# Side-chain preferences at a nanobody interface with a TusA family protein

The target was a TusA family sulfurtransferase from an unclassified Psychrobacter, possibly one domain of the full protein: MSLSAHTAPTDAQPWLAKLPTEITETLTAPIETFIDGRNLACPMPLLKTKVGLRTVNMGNMLYLLATDPNSQTDIQAFCRQSNLPLYQYTTPNDTTEGFVYHFFILKSQ

The starting binder was a 113-residue nanobody: QVQLQESGGGLVQPGGSLRLSCAASGTDISFNIMGWYRQAPGKERELVASILSGSRTRYAESVEGRFTISRDNVKNTLYLQMNSLKPEDTAMYYCRDISYQSWGQGTQVTVSS

In silico complex, binder last:
Amino acid sequence: MSLSAHTAPTDAQPWLAKLPTEITETLTAPIETFIDGRNLACPMPLLKTKVGLRTVNMGNMLYLLATDPNSQTDIQAFCRQSNLPLYQYTTPNDTTEGFVYHFFILKSQ
Amino acid sequence: QVQLQESGGGLVQPGGSLRLSCAASGTDISFNIMGWYRQAPGKERELVASILSGSRTRYAESVEGRFTISRDNVKNTLYLQMNSLKPEDTAMYYCRDISYQSWGQGTQVTVSS
């Protein structure tokens, strides 16, 4: 398990464990904030992300889950406009039709 | 639907070079974790190189210094520049969108005199 996964919030650890090692070994910055935005309609996952980034220290990451497909567009546009690196991964939703979207946002400014 | 189409494989002499391309559609790869994998006959598919947004890259030890992964976000295309090719690099090479767990169909690279 990568350094980022060992230092992540307790709530995030089961979700990080579902990711393949090539993802978790690539994410080297600490994850400071985890937001479970599953089952929230857009724009709620984005709004929580904006608030959550206020508490993330420079150089560390926010980790967001979402299930609304429209969150992909929201988060991508926000990160592009804010010039923040974004890393995405998608897993099947175990309990419903659709996907769980995983977003890792690096606070580089 | 993410779709990936590789090209640029072929037959090359040892020491030669090839550039593989992977044209993507159905996703904006600038935010995706992308990778090149290869599978030699009788072996399991292995990661060769991967790239994140922000241009961070990782390489298998066997190709580091010889191969370079890159992407063109305008063309939505992933590349693998392969230099100093060796017979042991002979394999089917696959583009993968790791973020969406999608595979291309592969392009053959054969390094032989």

The site spanned a helix carrying Glu22, Ile23, Glu25 and Thr26, a second helix carrying Gln72, Gln76 and Arg80, and a strand from Leu86 to Thr90. Residues are numbered sequentially along each chain, without an antibody numbering scheme. All structures and outcomes here were computed, and none came from an assay. Each candidate was made from, and compared with, the best design so far, called the baseline.

## The polar contacts of CDR1 and CDR2

The first candidate, Asn32His, changed a CDR1 residue that only grazed the target's Gln88. The swap was annotated as reducing predicted affinity. No reliable pose emerged, and so faint an original contact did little to explain the loss.

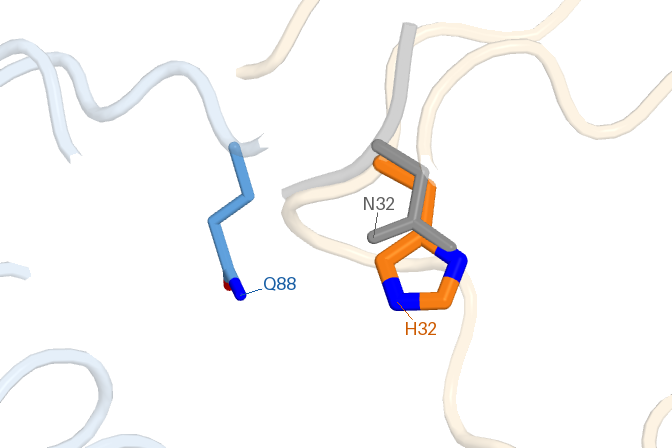
Asn32His beside Gln88, with the old side chain in gray, the new one in orange and target residues in blue. Dashes in these pictures mark polar contacts in a single prediction; the discussion ignores those that don't recur across predictions.

Asp28Tyr replaced a CDR1 carboxylate that formed a salt bridge with the target's Arg80. The prediction read as a loss in affinity. The binder could not be placed with confidence, perhaps because neutral tyrosine could not supply the charge pairing.

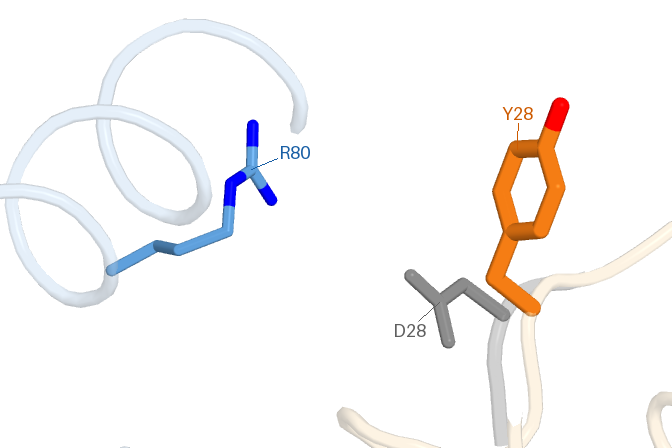
Asp28Tyr near the target's Arg80.

In CDR2, Arg56Tyr removed a hydrogen bond donor to the target's Thr28. The model indicated impaired binding. The pose was uncertain, and a rigid ring may have been less able than flexible arginine to reach a polar partner.

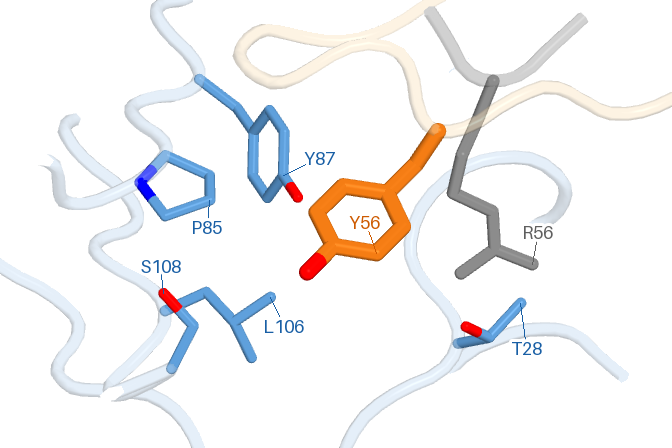
Arg56Tyr with the target's Thr28, Pro85, Tyr87, Leu106 and Ser108.

Arg58Gly changed a CDR2 residue that lay against the target's Glu25 and formed a salt bridge with it. This candidate was classed as affinity-reducing in the prediction. It had no dependable pose, plausibly because glycine offered neither charge nor packing surface.

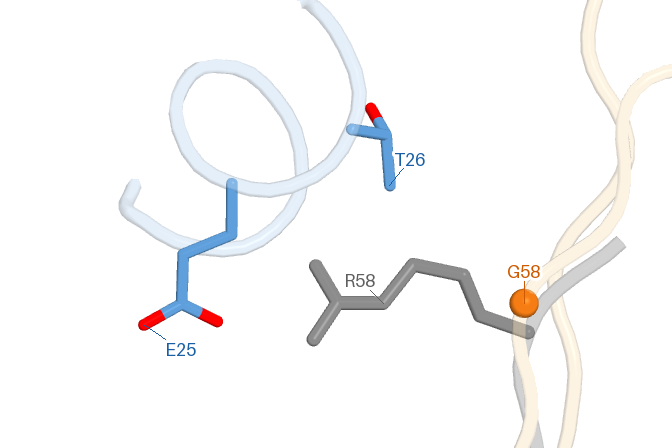
Arg58Gly beside the target's Glu25 and Thr26.

## The strand and the Arg80 helix

In CDR3, Gln101Pro replaced a residue that packed on the target's Tyr89 and hydrogen-bonded to the backbone of Thr90. The computed result pointed to a large loss in affinity. No convincing complex formed. Proline lacks hydrogen bond donors and restricts the backbone, and either property could have disturbed contact with the strand.

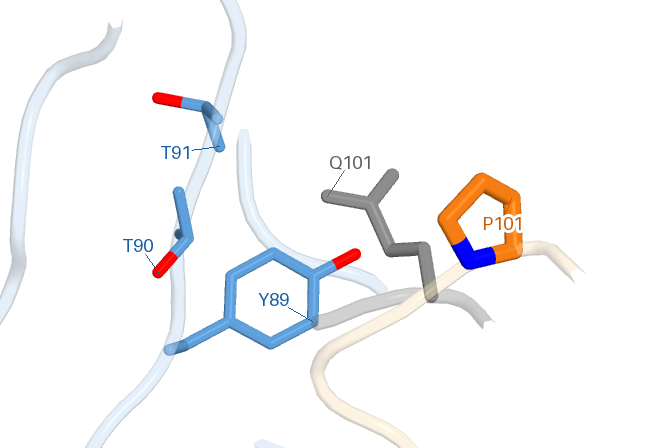
Gln101Pro with the target's Tyr89, Thr90 and Thr91.

Phe31Leu changed the CDR1 ring that rested against the target's Gln76, Arg80, Leu86 and Gln88. Modelled binding was severely impaired, and the pose was unresolved. Leucine kept the hydrophobic character, which suggested that the ring's size and flat shape mattered where helix met strand.

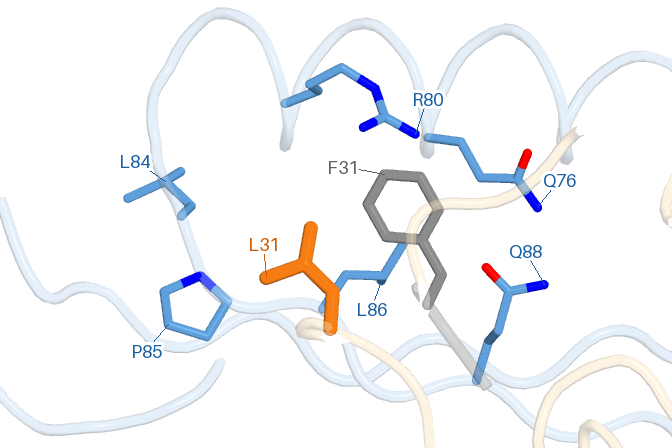
Phe31Leu among the target's Gln76, Arg80, Leu84, Pro85, Leu86 and Gln88.

The next candidate combined Ser30Glu and Ser99Thr. The binder's Ser30 had scarcely reached the target's Arg80, while Ser99 hydrogen-bonded to the target backbone at Gln88 and Thr90. The pair was annotated as enhancing predicted affinity and became the baseline. Glu30 formed a salt bridge with Arg80, although the binder's Asp28 lost its own. Thr99 kept the backbone bonds, packed on Gln88 and bonded further with Thr90. Glutamate's reach and threonine's extra methyl group were both plausible contributors, but neither was tested alone.

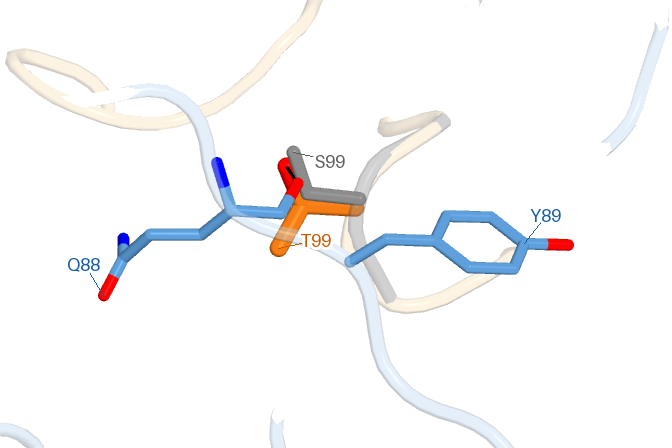
Ser99Thr beside the target's Gln88 and Tyr89.

Phe31Pro and Leu52Ile were then tried together. The binder's Phe31 now packed on the target's Gln76, Arg80 and Leu86, and Leu52, in CDR2, on Thr26 and Tyr87. The prediction was a steep drop in affinity, with no trustworthy pose. Losing the ring may have been enough, but the effect of isoleucine could not be separated out.

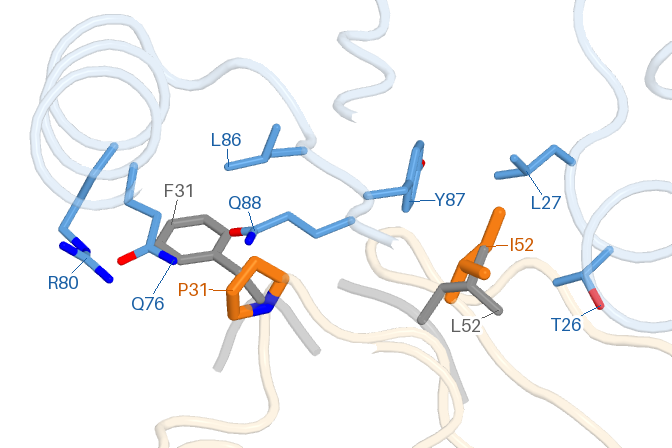
Phe31Pro and Leu52Ile with the target's Thr26, Leu27, Gln76, Arg80, Leu86, Tyr87 and Gln88.

Phe31Glu put a carboxylate in place of the same ring, next to the target's Gln76, Arg80 and Leu86. The model reported much poorer binding and settled on no pose. A possible charge pair with Arg80 apparently could not substitute for broad packing.

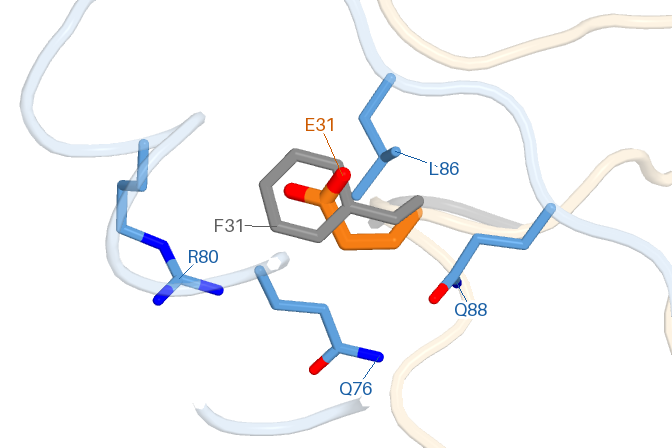
Phe31Glu laid onto the earlier design's pose, with the target's Gln76, Arg80, Leu86 and Gln88.

Phe31Leu was repeated on the baseline carrying Glu30 and Thr99, altering those same packing contacts. It was rated strongly affinity-reducing in the computation. The pose was again uncertain, so the neighbouring changes did not seem to relieve the need for the ring.

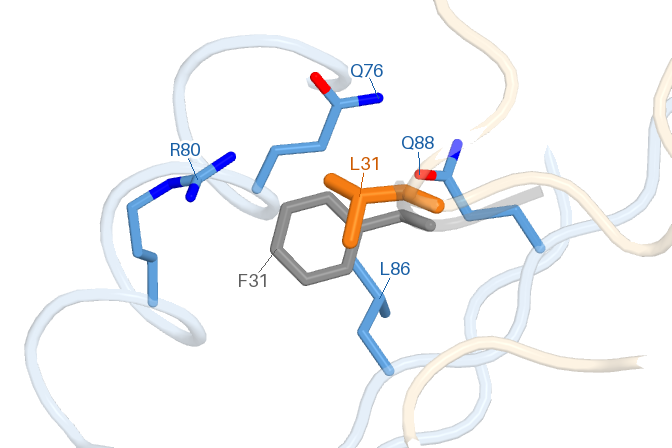
Phe31Leu with the target's Gln76, Arg80, Leu86 and Gln88.

Tyr100Leu replaced a CDR3 residue that hydrogen-bonded to the target's Gln72 and packed on Thr90. The likely reading of the prediction was a large loss in affinity. No firm placement was found, perhaps because leucine offered no polar group to this polar patch.

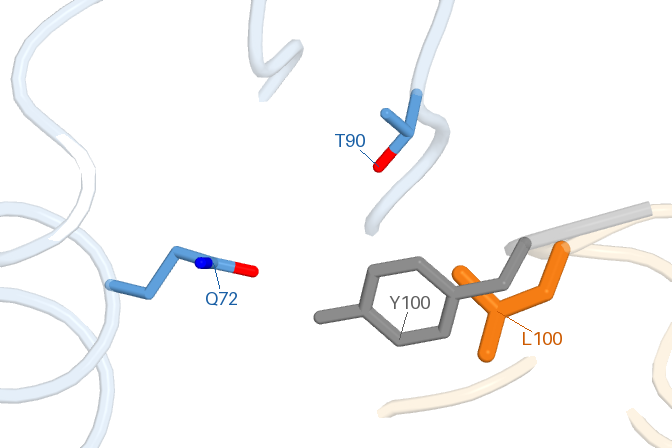
Tyr100Leu near the target's Gln72 and Thr90.

## CDR1 and CDR3 around the target's Gln88

Ile33Tyr enlarged a CDR1 residue that packed only on the target's Ile23. Modelled binding improved, and the swap joined the baseline. Tyr33 packed on the target's Ile23, Thr26 and Tyr87 and hydrogen-bonded to Thr26, so it probably bridged helix and strand in a way that isoleucine could not. Elsewhere, the binder's Asp28 regained its salt bridge and Arg56 bonded to the backbone of the target's Thr26. The binder's Tyr37 lost a hydrogen bond to the target's Glu22, and Thr99 gave up part of its bonding to Thr90.

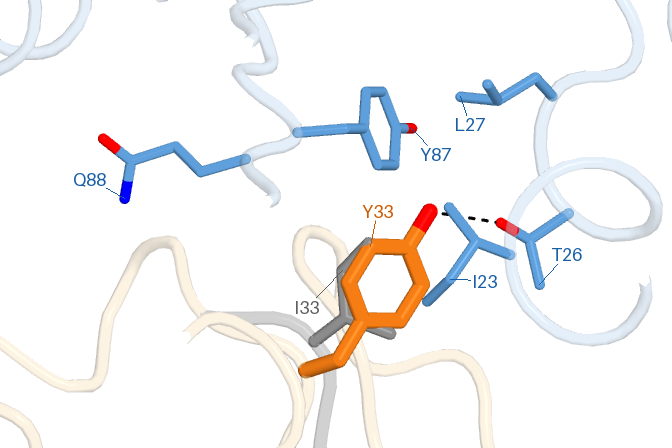
Ile33Tyr among the target's Ile23, Thr26, Leu27, Tyr87 and Gln88.

Tyr33Asp then exchanged that ring, with its contacts to the target's Ile23, Thr26 and Tyr87, for a short acid. The predicted effect was sharply affinity-reducing, and no credible pose remained. Aspartate probably left the space unfilled while placing charge against a largely nonpolar surface.

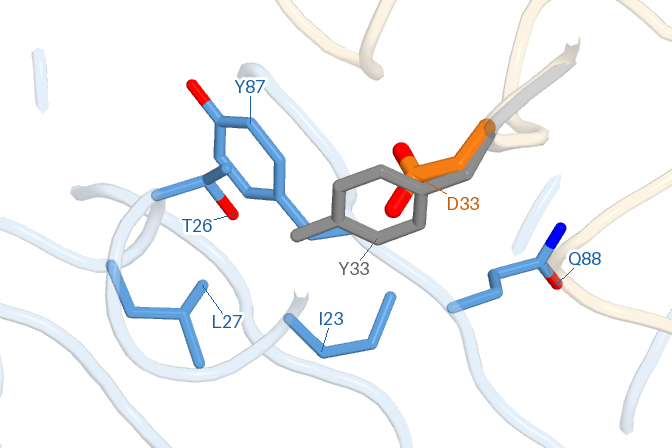
Tyr33Asp laid onto the earlier design's pose, with the target's Ile23, Thr26, Leu27, Tyr87 and Gln88.

Asn32Gly was combined with Tyr100Asn. By this stage the binder's Asn32 hydrogen-bonded to the target's Gln88, while Tyr100 still engaged Gln72 and Thr90. The calculation suggested a loss in affinity. Gly32 made no lasting contact, and Asn100 hydrogen-bonded to Thr90 without retaining the packing or the bond to Gln72. Either shortened side chain could have been responsible.

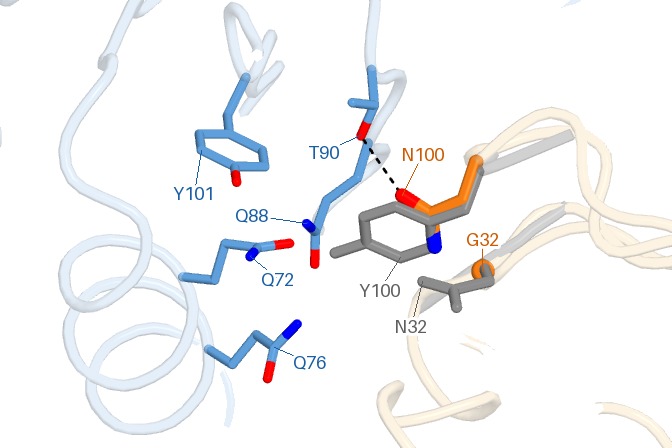
Tyr100Asn and Asn32Gly with the target's Gln72, Gln76, Gln88, Thr90 and Tyr101.

Thr99Leu changed a CDR3 residue that packed on the target's Gln88 and Tyr89 and bonded to the strand's backbone. The model returned greatly impaired binding, without a reliable pose. Serine and threonine had both fitted here, so leucine was probably too bulky, or missed their hydroxyl group.

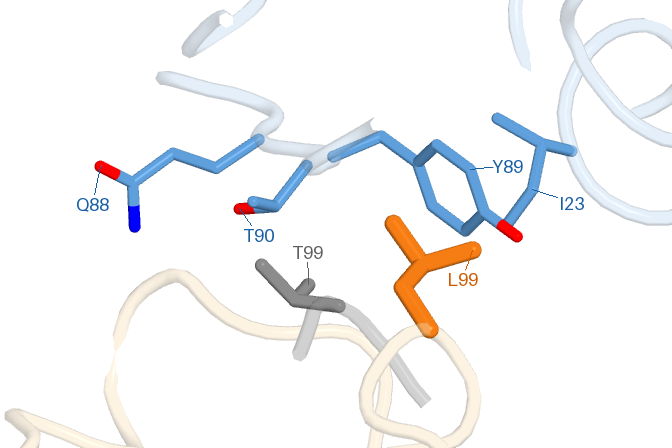
Thr99Leu laid onto the earlier design's pose, with the target's Ile23, Gln88, Tyr89 and Thr90.

Phe31Leu was tried with Tyr33 in place, where the binder's Phe31 covered the target's Gln76, Arg80, Leu86 and Gln88. The annotation was a large reduction in predicted affinity. The complex was poorly defined, suggesting that a ring at position 33 could not stand in for one at 31.

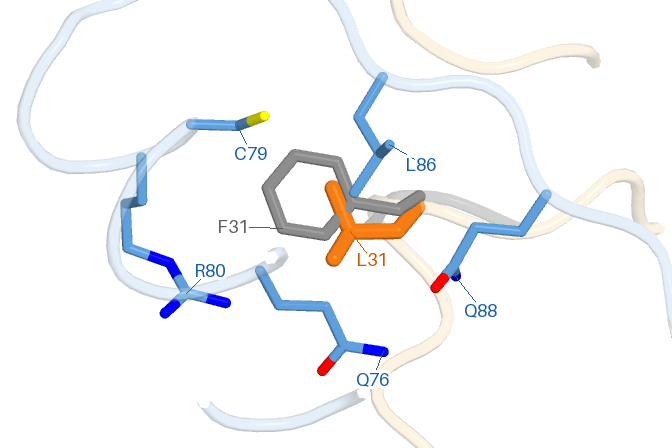
Phe31Leu laid onto the earlier design's pose, with the target's Gln76, Cys79, Arg80, Leu86 and Gln88.

Phe31Met offered the same patch a flexible hydrophobic chain instead of the ring. The prediction amounted to a heavy loss in affinity, and the binder found no clear position. Like the other replacements, methionine lacked the flat aromatic face that this surface seemed to favor.

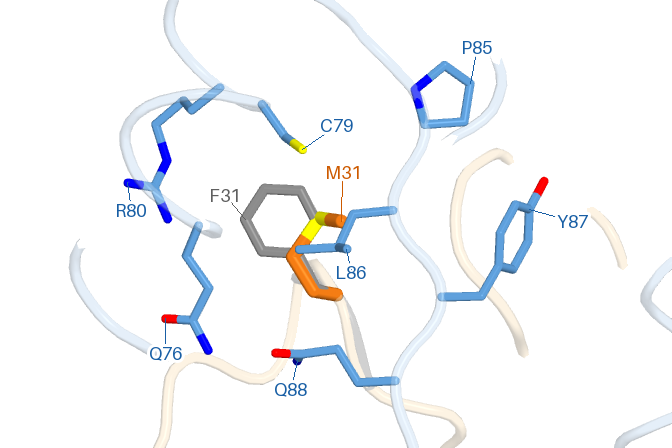
Phe31Met laid onto the earlier design's pose, with the target's Gln76, Cys79, Arg80, Pro85, Leu86, Tyr87 and Gln88.

## CDR2 beside the target's Tyr87

Leu52Tyr changed the residue that packed on the target's Thr26 and Tyr87. The model indicated improved binding, and the swap was carried forward. Tyr52 kept the same partners, perhaps covering them more fully. The binder's Arg56 exchanged its bond to the Thr26 backbone for one to Tyr87, and Thr99 recovered its bonding to the target's Thr90, while Ser53 lost a bond to the backbone of the target's Leu86. These mixed shifts did not identify a single cause.

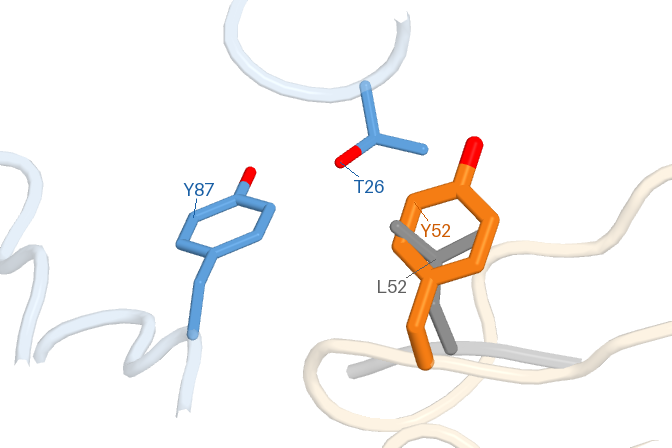
Leu52Tyr against the target's Thr26 and Tyr87.

Gly54Glu added a side chain at a CDR2 position with no persistent target contact. It was annotated as enhancing predicted affinity and entered the baseline. Glu54 packed on the target's Pro85 and hydrogen-bonded to Tyr87, and the binder's Ser53 regained its bond to the Leu86 backbone. The gain probably came from engaging surface that glycine had left unused.

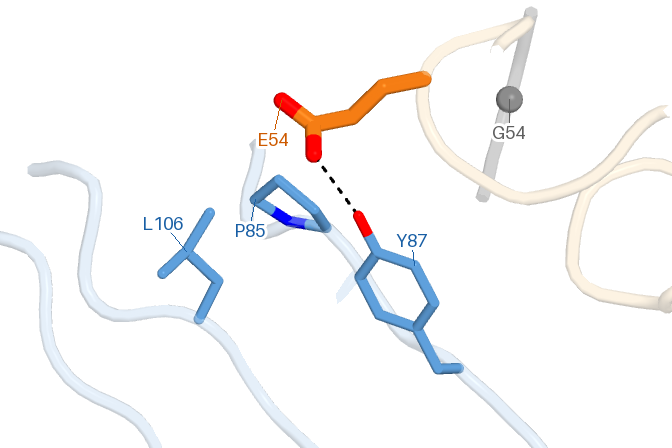
Gly54Glu with the target's Pro85, Tyr87 and Leu106.

## The interface as a whole

The best design carried Ser30Glu, Ile33Tyr, Leu52Tyr, Gly54Glu and Ser99Thr. It was predicted to bind far better than the starting nanobody, with a confidently modelled interface.

Its sequence was: QVQLQESGGGLVQPGGSLRLSCAASGTDIEFNYMGWYRQAPGKERELVASIYSESRTRYAESVEGRFTISRDNVKNTLYLQMNSLKPEDTAMYYCRDITYQSWGQGTQVTVSS

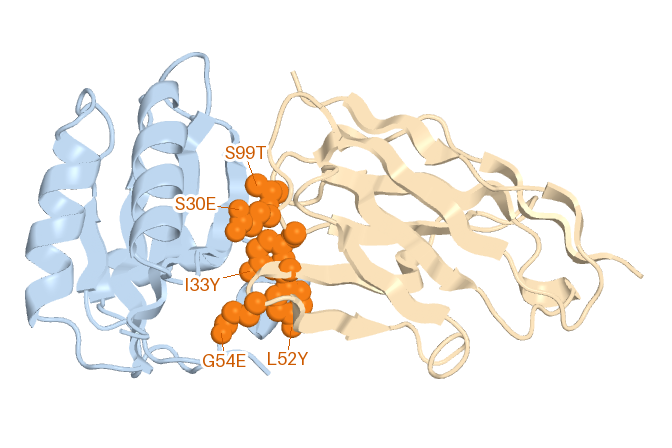
The final complex, with the target in pale blue, the binder in pale orange and the side chains that differ from the start as orange spheres.

The predictions favored aromatic packing on both sides of the target's strand. The binder's Phe31 covered Gln76, Arg80, Leu86 and Gln88, and no replacement tried there was tolerated. Tyrosines at binder positions 33 and 52 suited the surface around the target's Thr26 and Tyr87. Along the strand, the preference was for a small hydroxyl-bearing residue at binder position 99, with Tyr100 reaching the target's Gln72 and Gln101 bonding to the Thr90 backbone.

At the rim, the predictions favored complementary polar groups: the binder's Asp28 and Glu30 opposite Arg80, Arg58 opposite Glu25, Asn32 beside Gln88 and Glu54 beside Tyr87. Arginine was also preferred to tyrosine at binder position 56, although it held no steady contact in the final complex. The changes to avoid, on these predictions, were removing the charges at 28 and 58, placing histidine at 32, replacing the rings at 31 and 33 with smaller or acidic side chains, and introducing leucine at 99 or 100 or proline at 101.